Interviewer: A methionine on a helix of Cmr5, a protein of bacterial type III-B CRISPR systems, offers its greasy side chain to an 87-residue minibinder.

The target sequence is: MQQTMEQRRAAHAWRKAQEGVQQHGKDYVNDAKGLPALIMNSGLMQVMAFLEGKGGRHETLAAHLRDWLHQVQGTPVGFEPFMQHLLKAEPREFQAITAESFAWLRWLRQMAPAVKKGGS

The starting binder is: NEDDEDDELLEAMRQYVASLAGEIERKLIGLSKKGKMSASEAIEYLKLVGKAMILALDAEDLDEGEKAVDAIEKIFEIVEEAVEEAQ

Predicted complex (target, then binder):
Amino acid sequence: MQQTMEQRRAAHAWRKAQEGVQQHGKDYVNDAKGLPALIMNSGLMQVMAFLEGKGGRHETLAAHLRDWLHQVQGTPVGFEPFMQHLLKAEPREFQAITAESFAWLRWLRQMAPAVKKGGS
Amino acid sequence: NEDDEDDELLEAMRQYVASLAGEIERKLIGLSKKGKMSASEAIEYLKLVGKAMILALDAEDLDEGEKAVDAIEKIFEIVEEAVEEAQ
């Protein structure tokens, strides 16, 4: 039996939470918690540009999300080609990419604090 | 108190910058789809707005917050002009 989409989202988010928390600690957790609201208020493209400009842990988080979107939507993994793709996307595709981002981030928000609970 | 009022105003500036950033994104997508702005140019504007968002979110006082507001309003005016010309 193949995994459900929710199981796939959770598994990917768990792996990325482990990577992000290992590299950046609590800051990654805090950034992940705030990201959905930022997307809702400013838009997906704007948030990608913001995270790219901040660099460091912020770009790590952006790259993690783009990796997930690449695997399930086929969108580019790099910042520039991802943005070019979104500029061309039909409204339904743009909405689907944004919705998938929220669905994945819902798991990431829950998973990132759990990595700290599992360790000392 | 004064510190509480400054914090509330600074947060209002951050929310305003985020709101204008969203409007700019929608306008840039529209310009690009109409062929009135290249994808490269639209991405450069999104990067500039991203820097304004960094200024807003990193601002520690009202003067820094105002710089972020000024930066995004300049970008908004340029994009608004491009939208008007595209009509």
């Amino acid at each position: 039996m193949q995994q459900t989409m929710e199981q796939r989202r959770a598994a990917h988010a768990w792996r990325k939470a482990q990577e992000g928390v290992q590299q950046h600690g609590k800051d990654y957790v805090n950034d992940a918690k705030g990201l959905p609201a930022l997307i809702m208020n400013s838009g997906l493209m704007q948030v990608m540009a913001f995270l790219e400009g901040k660099g460091g842990r912020h770009e790590t988080l952006a790259a993690h999300l783009r990796d997930w979107l690449h695997q399930v939507q086929g969108t580019p993994v790099g910042f520039e080609p991802f943005m070019q793709h979104l500029l061309k996307a039909e409204p339904r595709e743009f909405q689907a990419i944004t919705a998938e981002s929220f669905a994945w981030l819902r798991w990431l928000r829950q998973m990132a604090p759990a990595v700290k609970k599992g360790g000392s | 108190n004064e510190d509480d009022e400054d914090d509330e105003l600074l947060e209002a500036m951050r929310q305003y910058v985020a709101s204008l950033a969203g409007e700019i994104e929608r306008k840039l997508i529209g310009l690009s789809k109409k062929g009135k702005m290249s994808a490269s140019e639209a991405i450069e504007y999104l990067k500039l707005v991203g820097k304004a968002m960094i200024l807003a979110l990193d601002a520690e006082d009202l003067d820094e917050g105002e710089k972020a507001v000024d930066a995004i309003e300049k970008i908004f005016e340029i994009v608004e002009e491009a939208v008007e010309e595209a009509q």

How do they meet?

Designer: All the structures and binding effects here are computed, not measured in a laboratory. That methionine, target Met45, touches binder Glu25 and Ile29 from helix 1 and Leu46 from helix 2. Helix 2 also reaches target Leu87 at one end and Phe50 at the other.

Interviewer: What does Leu62Pro do, in binder helix 3?

Designer: It is favored by the calculation and is carried forward. Neither leucine nor proline keeps any lasting contact with the target, so the interface does not explain the gain.

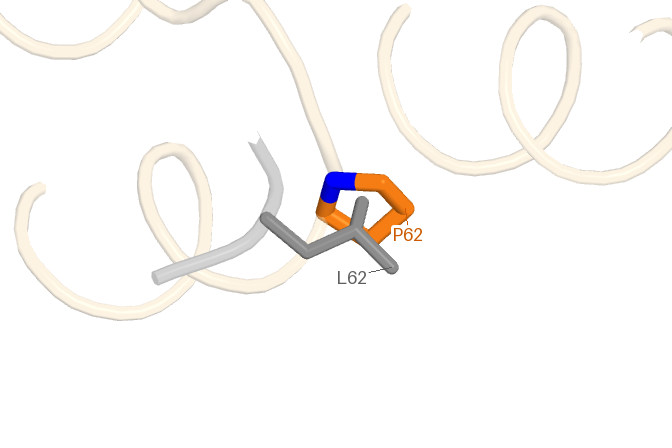
Leu62Pro, with the old side chain gray and the new one orange; target residues, blue in close-ups, are too distant to appear here. Throughout, dashed lines are the polar contacts of just the one model drawn; only those that persist from model to model count as bonds in the text.

Interviewer: And Leu46Phe, in helix 2?

Designer: This variant is a far better predicted binder and becomes the best design so far. Phenylalanine keeps leucine's contacts with target Met45 and Met83 and its backbone hydrogen bond to target Gln46, and now rests against Gln46 too. Binder Met53 shifts from target Ser42 to Leu38. Aromatic rings pair well with methionines, and this one probably fills the space more completely.

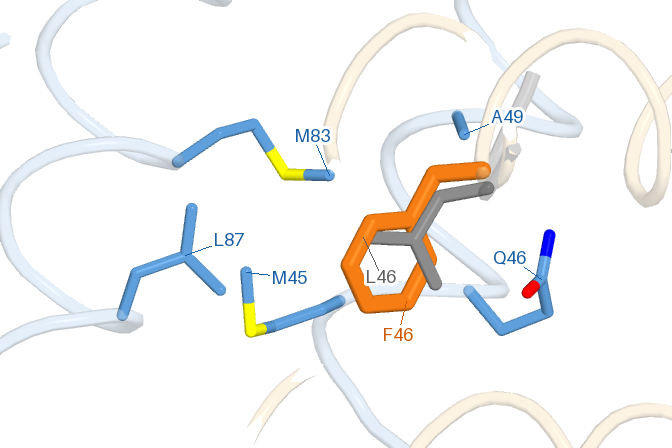
Leu46Phe beside target Met45, Gln46, Ala49, Met83 and Leu87.

Interviewer: How does Ile54Gln fare, further along that helix?

Designer: It is computed to be unfavorable, so isoleucine stays. Glutamine still meets target Phe50 and Lys54 but loses Gly53, while binder Met53 slips back from target Leu38 to Ser42. A polar amide is probably a poorer partner for the Phe50 ring than a branched hydrocarbon.

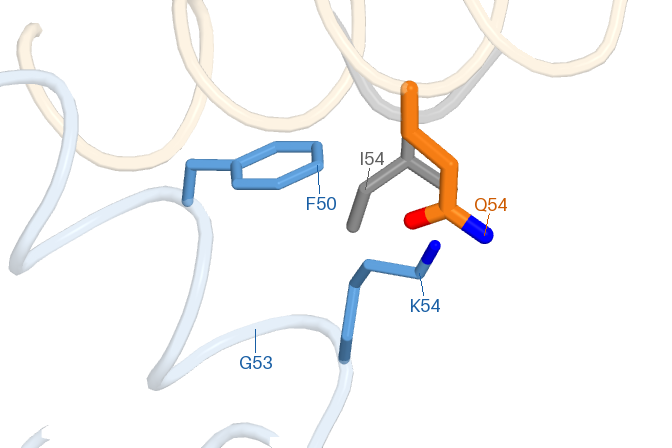
Ile54Gln with target Phe50, Gly53 and Lys54.

Interviewer: What about Ser32Trp, in helix 1?

Designer: The calculation disfavors it, and it is dropped. Serine only grazes target Leu87, whereas tryptophan lies against Leu87 and Lys88. The added contact does not explain the setback, though so large a ring may be awkward to accommodate.

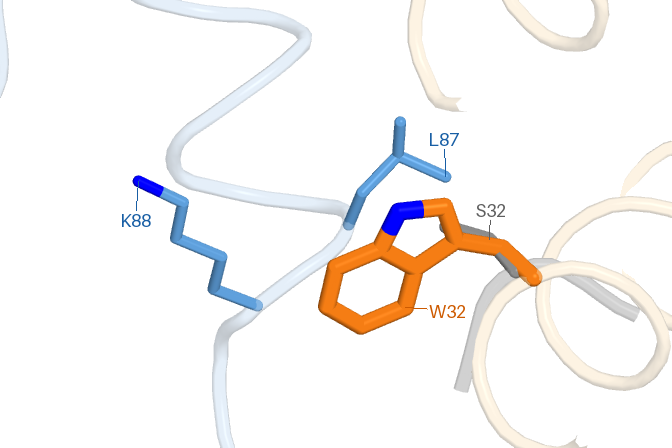
Ser32Trp near target Leu87 and Lys88.

Interviewer: And Met53His, in helix 2?

Designer: That variant is a far poorer predicted binder, so methionine remains. It lies against target Leu38, Gln46 and Phe50, while histidine merely brushes Ser42 and Gln46. Helix 1 suffers too: binder Ala18 loses its hydrogen bond to target Ser42, and binder Glu25 loses target Gly43 and its bond to the Met45 backbone. A rigid, polar ring apparently cannot replace the flexible, nonpolar chain that helps seat the binder.

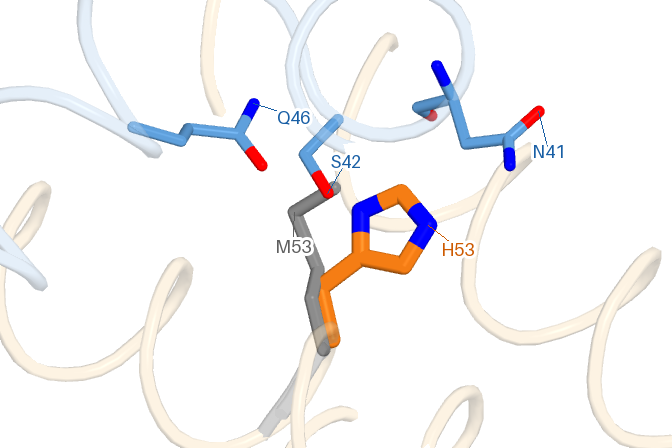
Met53His, with the old binder laid onto the new pose, beside target Asn41, Ser42 and Gln46.

Interviewer: What happens with Val49Tyr, a turn earlier?

Designer: It is strongly disfavored by the calculation and discarded. Valine sits against target Gln46, but with tyrosine the binder cannot be placed reliably. The ring may be too large, although there are no trustworthy new contacts to confirm that.

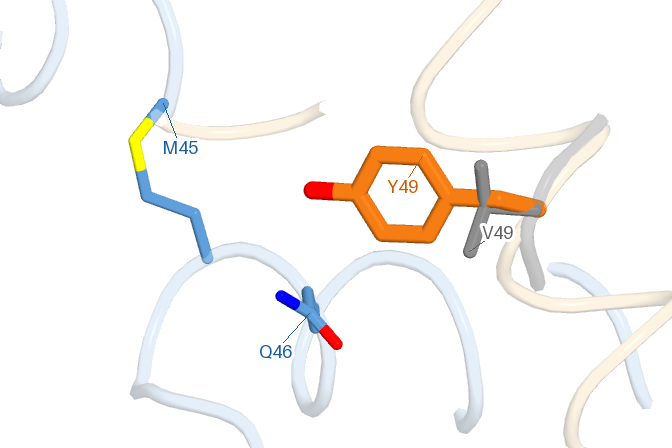
Val49Tyr with target Met45 and Gln46.

Interviewer: How about Ala18Gln, in helix 1?

Designer: It is computed to be favorable and joins Leu62Pro/Leu46Phe in the best design so far. Alanine offers a backbone hydrogen bond to target Ser42. Glutamine keeps that, reaches target Leu38 and Asn41, and hydrogen-bonds to Asn41, while binder Met53 trades Leu38 for Ser42. The longer side chain seems to suit this mixed surface, with carbons for the leucine and an amide for the asparagine.

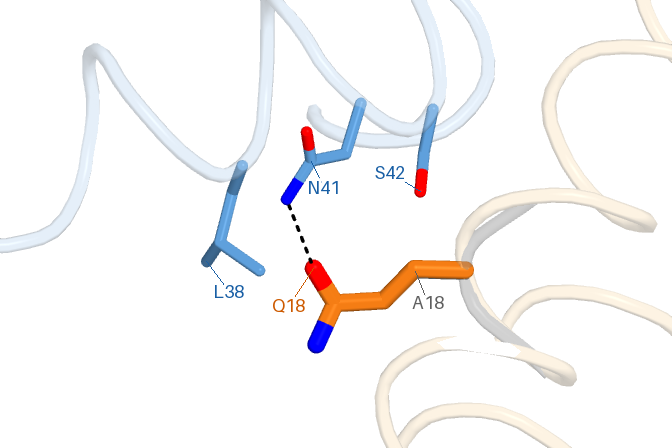
Ala18Gln beside target Leu38, Asn41 and Ser42.

Interviewer: And Ala21Gln, one turn along?

Designer: The result is a much poorer predicted binder, and it is set aside. Alanine lightly touches target Ser42 and Gln46. Glutamine presses on Gln46 and bonds to the Ser42 backbone, but binder Gln18 loses its hold on target Leu38 and Asn41. The extra length probably pushes this stretch of helix out of place.

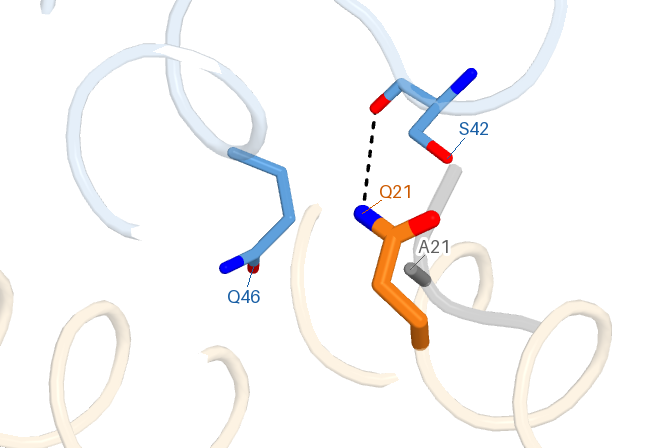
Ala21Gln with target Ser42 and Gln46.

Interviewer: What does Ile29Met do, in the same helix?

Designer: Predicted binding is essentially unchanged, so isoleucine stays. Both side chains contact target Met45 and Phe94, suggesting that this nonpolar patch accepts either shape.

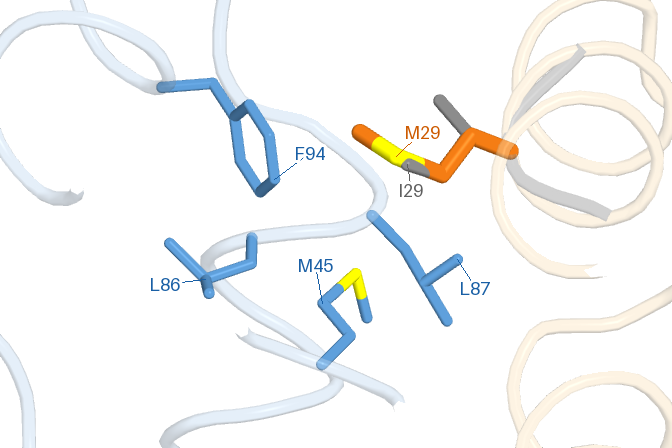
Ile29Met among target Met45, Leu86, Leu87 and Phe94.

Interviewer: And Lys47Tyr, in helix 2?

Designer: It is disfavored by the calculation and left behind. Tyrosine retains lysine's contact with target Phe79 and adds Glu52, but binder Ile43 loses target Leu87. That loss may matter, as may removing a positive charge near target Glu80, its salt-bridge partner in the starting design.

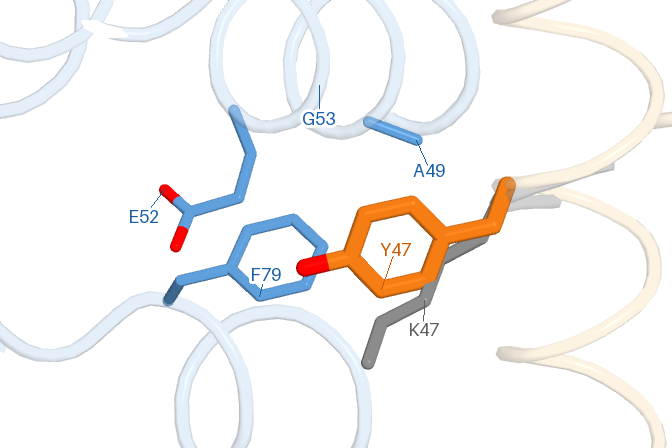
Lys47Tyr near target Ala49, Glu52, Gly53 and Phe79.

Interviewer: What about its neighbor, Phe46Tyr?

Designer: That edit is computed to be highly unfavorable, so phenylalanine is kept. Both rings touch target Met45, Gln46 and Met83, though binder Lys47 loses target Phe79. Since the only chemical difference is a hydroxyl, the likely cost is burying a polar group among methionines without a good hydrogen-bond partner.

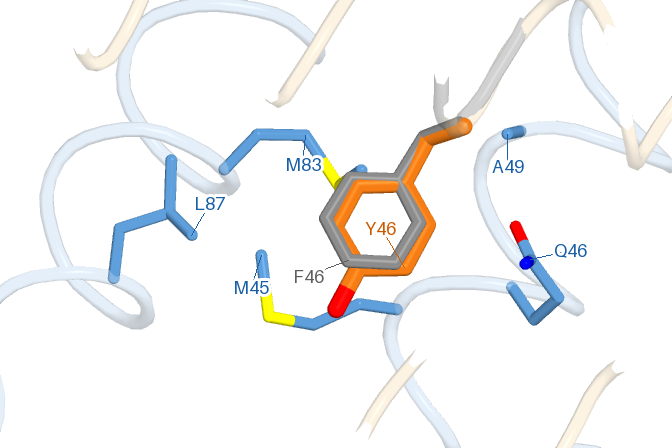
Phe46Tyr among target Met45, Gln46, Ala49, Met83 and Leu87.

Interviewer: How does Ala21Tyr fare, back in helix 1?

Designer: It gives a far poorer predicted binder and is rejected. Where alanine skims target Ser42 and Gln46, tyrosine leaves the arrangement of the complex uncertain. Crowding is a plausible cause.

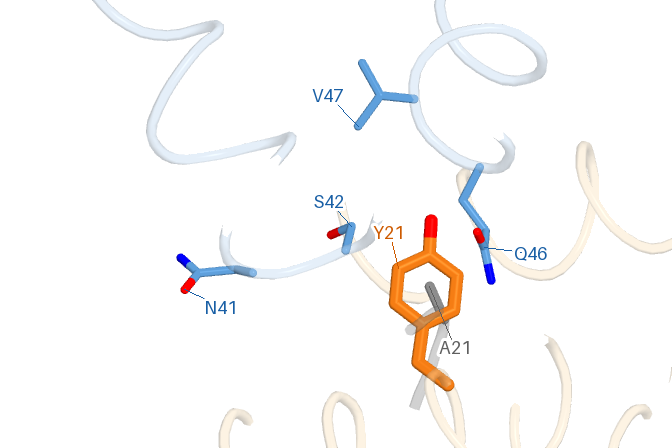
Ala21Tyr with target Asn41, Ser42, Gln46 and Val47.

Interviewer: And Ala21Asn?

Designer: The calculation strongly disfavors it, and alanine remains. Asparagine makes fuller contact with target Ser42 and Gln46 and hydrogen-bonds to Ser42. However, binder Gln18 loses target Leu38 and its hydrogen bonds to Asn41 and Ser42. Taken with glutamine and tyrosine, this suggests that position 21 has room only for something small.

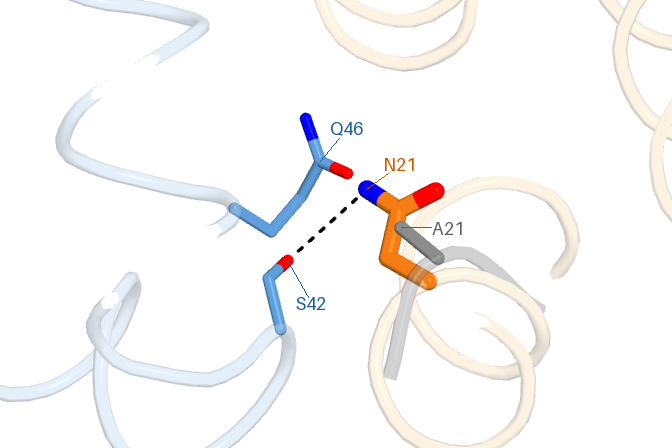
Ala21Asn beside target Ser42 and Gln46.

Interviewer: What does Ser32Thr do?

Designer: It is computed to be neutral and is not adopted. Threonine's extra methyl group allows closer contact with target Leu87 than serine makes, but that apparently adds little.

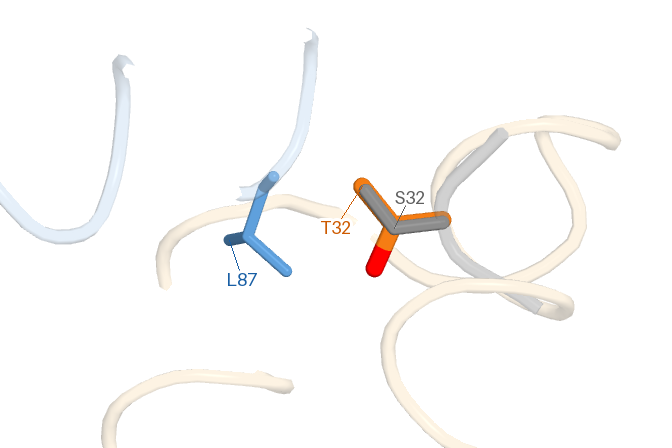
Ser32Thr next to target Leu87.

Interviewer: And Val49Thr, in helix 2?

Designer: The prediction hardly moves, so valine stays. Threonine has nearly the same branched shape and likewise rests on target Gln46. Set beside tyrosine, it implies that size matters more here than polarity.

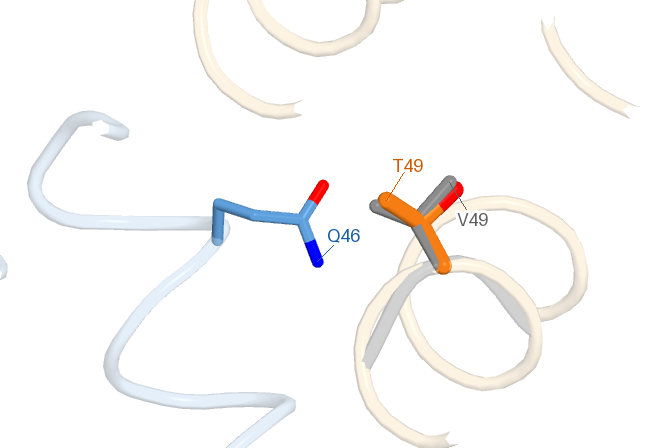
Val49Thr next to target Gln46.

Interviewer: What happens with Ile29Tyr, in helix 1?

Designer: This variant is a comparable predicted binder and is not carried forward. Tyrosine keeps target Met45, exchanges Phe94 for Leu87, and hydrogen-bonds to the Ala89 backbone. Binder Lys33 moves its own bond from target Ala89 to the Lys88 backbone and forms a salt bridge with Glu90. The gains and losses seem to cancel.

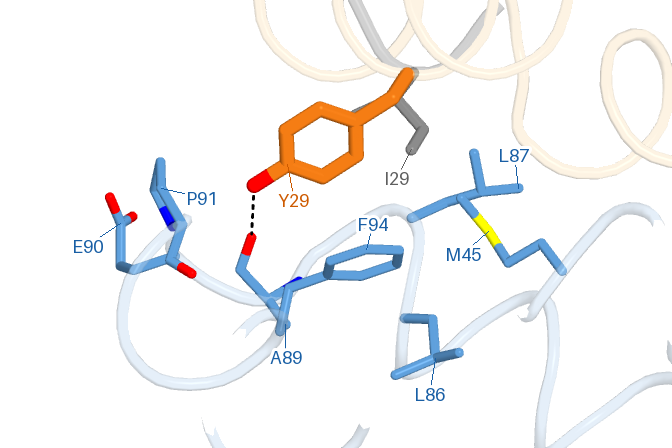
Ile29Tyr with target residues including Met45, Leu87, Ala89, Glu90 and Phe94.

Interviewer: How about Leu57Asn, late in helix 2?

Designer: The calculation is indifferent, and leucine is retained. Asparagine still touches target Phe50, while binder Met53 shifts from target Ser42 to Leu38 and binder Gln18 sits less snugly on target Asn41. This position appears to tolerate an amide better than position 54 does.

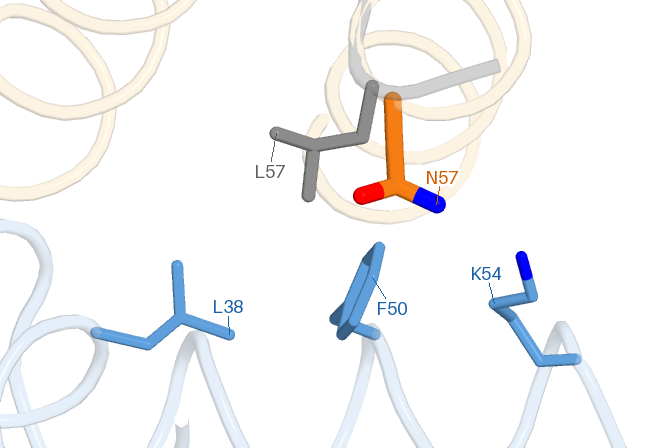
Leu57Asn near target Leu38, Phe50 and Lys54.

Interviewer: And Lys33Thr, in helix 1?

Designer: Predicted binding stays about level, so lysine remains. Threonine gives up the hydrogen bond to the target Ala89 backbone and just reaches Leu87, and binder Gln18 again eases off target Asn41. The lysine's bond is probably worth little, as is common when water can take its place.

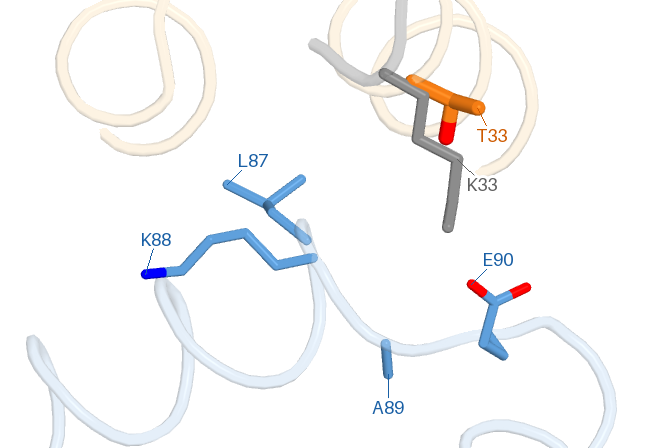
Lys33Thr beside target Leu87, Lys88, Ala89 and Glu90.

Interviewer: What about Ser32His?

Designer: It is neither favored nor disfavored by the calculation, and serine stays. Histidine leans more fully on target Leu87, while binder Ile43 loses that same residue. As with threonine and tryptophan, more contact from position 32 brings no predicted benefit.

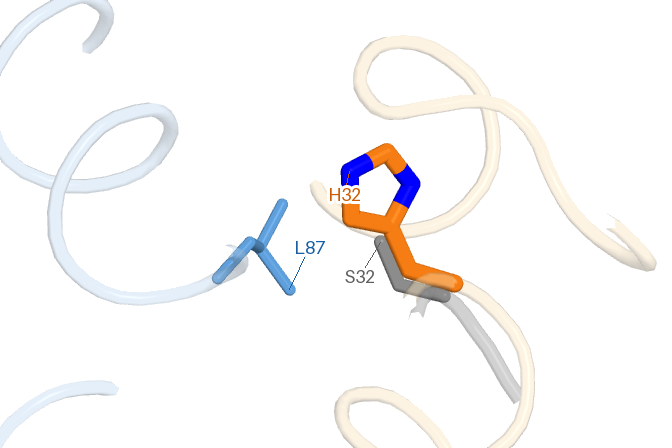
Ser32His next to target Leu87.

Interviewer: Which design comes out best overall?

Designer: Ala18Gln/Leu46Phe/Leu62Pro is a far better predicted binder than the start, and its interface is modelled with confidence.

Its sequence is: NEDDEDDELLEAMRQYVQSLAGEIERKLIGLSKKGKMSASEAIEYFKLVGKAMILALDAEDPDEGEKAVDAIEKIFEIVEEAVEEAQ

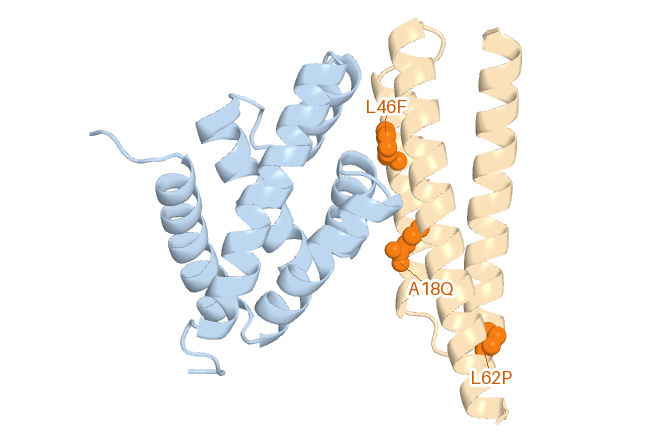
The whole final complex, with the target pale blue, the binder pale orange and the side chains of Ala18Gln/Leu46Phe/Leu62Pro as orange spheres.

Interviewer: So what does this target want from a binder?

Designer: The predictions favor a nonpolar face on binder helix 2, with phenylalanine at 46 against target Met45, Gln46 and Met83, and methionine at 53 and isoleucine at 54 against target Phe50. On helix 1 they favor glutamine at 18, reaching target Leu38 and Asn41. Proline at 62 is preferred for reasons the contacts leave open.

Binder Glu25 bonds to the backbone of target Met45 and Gln46, binder Ala42 and Ile43 cover target Leu87, and binder Asp58 pairs with target Lys54, although no variant tests their importance. Binder positions 29, 33 and 57 accept the alternatives tried without gain.

The predictions argue against enlarging the binder's alanine at 21, placing a large ring at 32, 47 or 49, or putting more polar side chains at 46, 53 or 54. They favor a new contact mainly when it fits the available space and leaves the neighboring hydrogen bonds intact.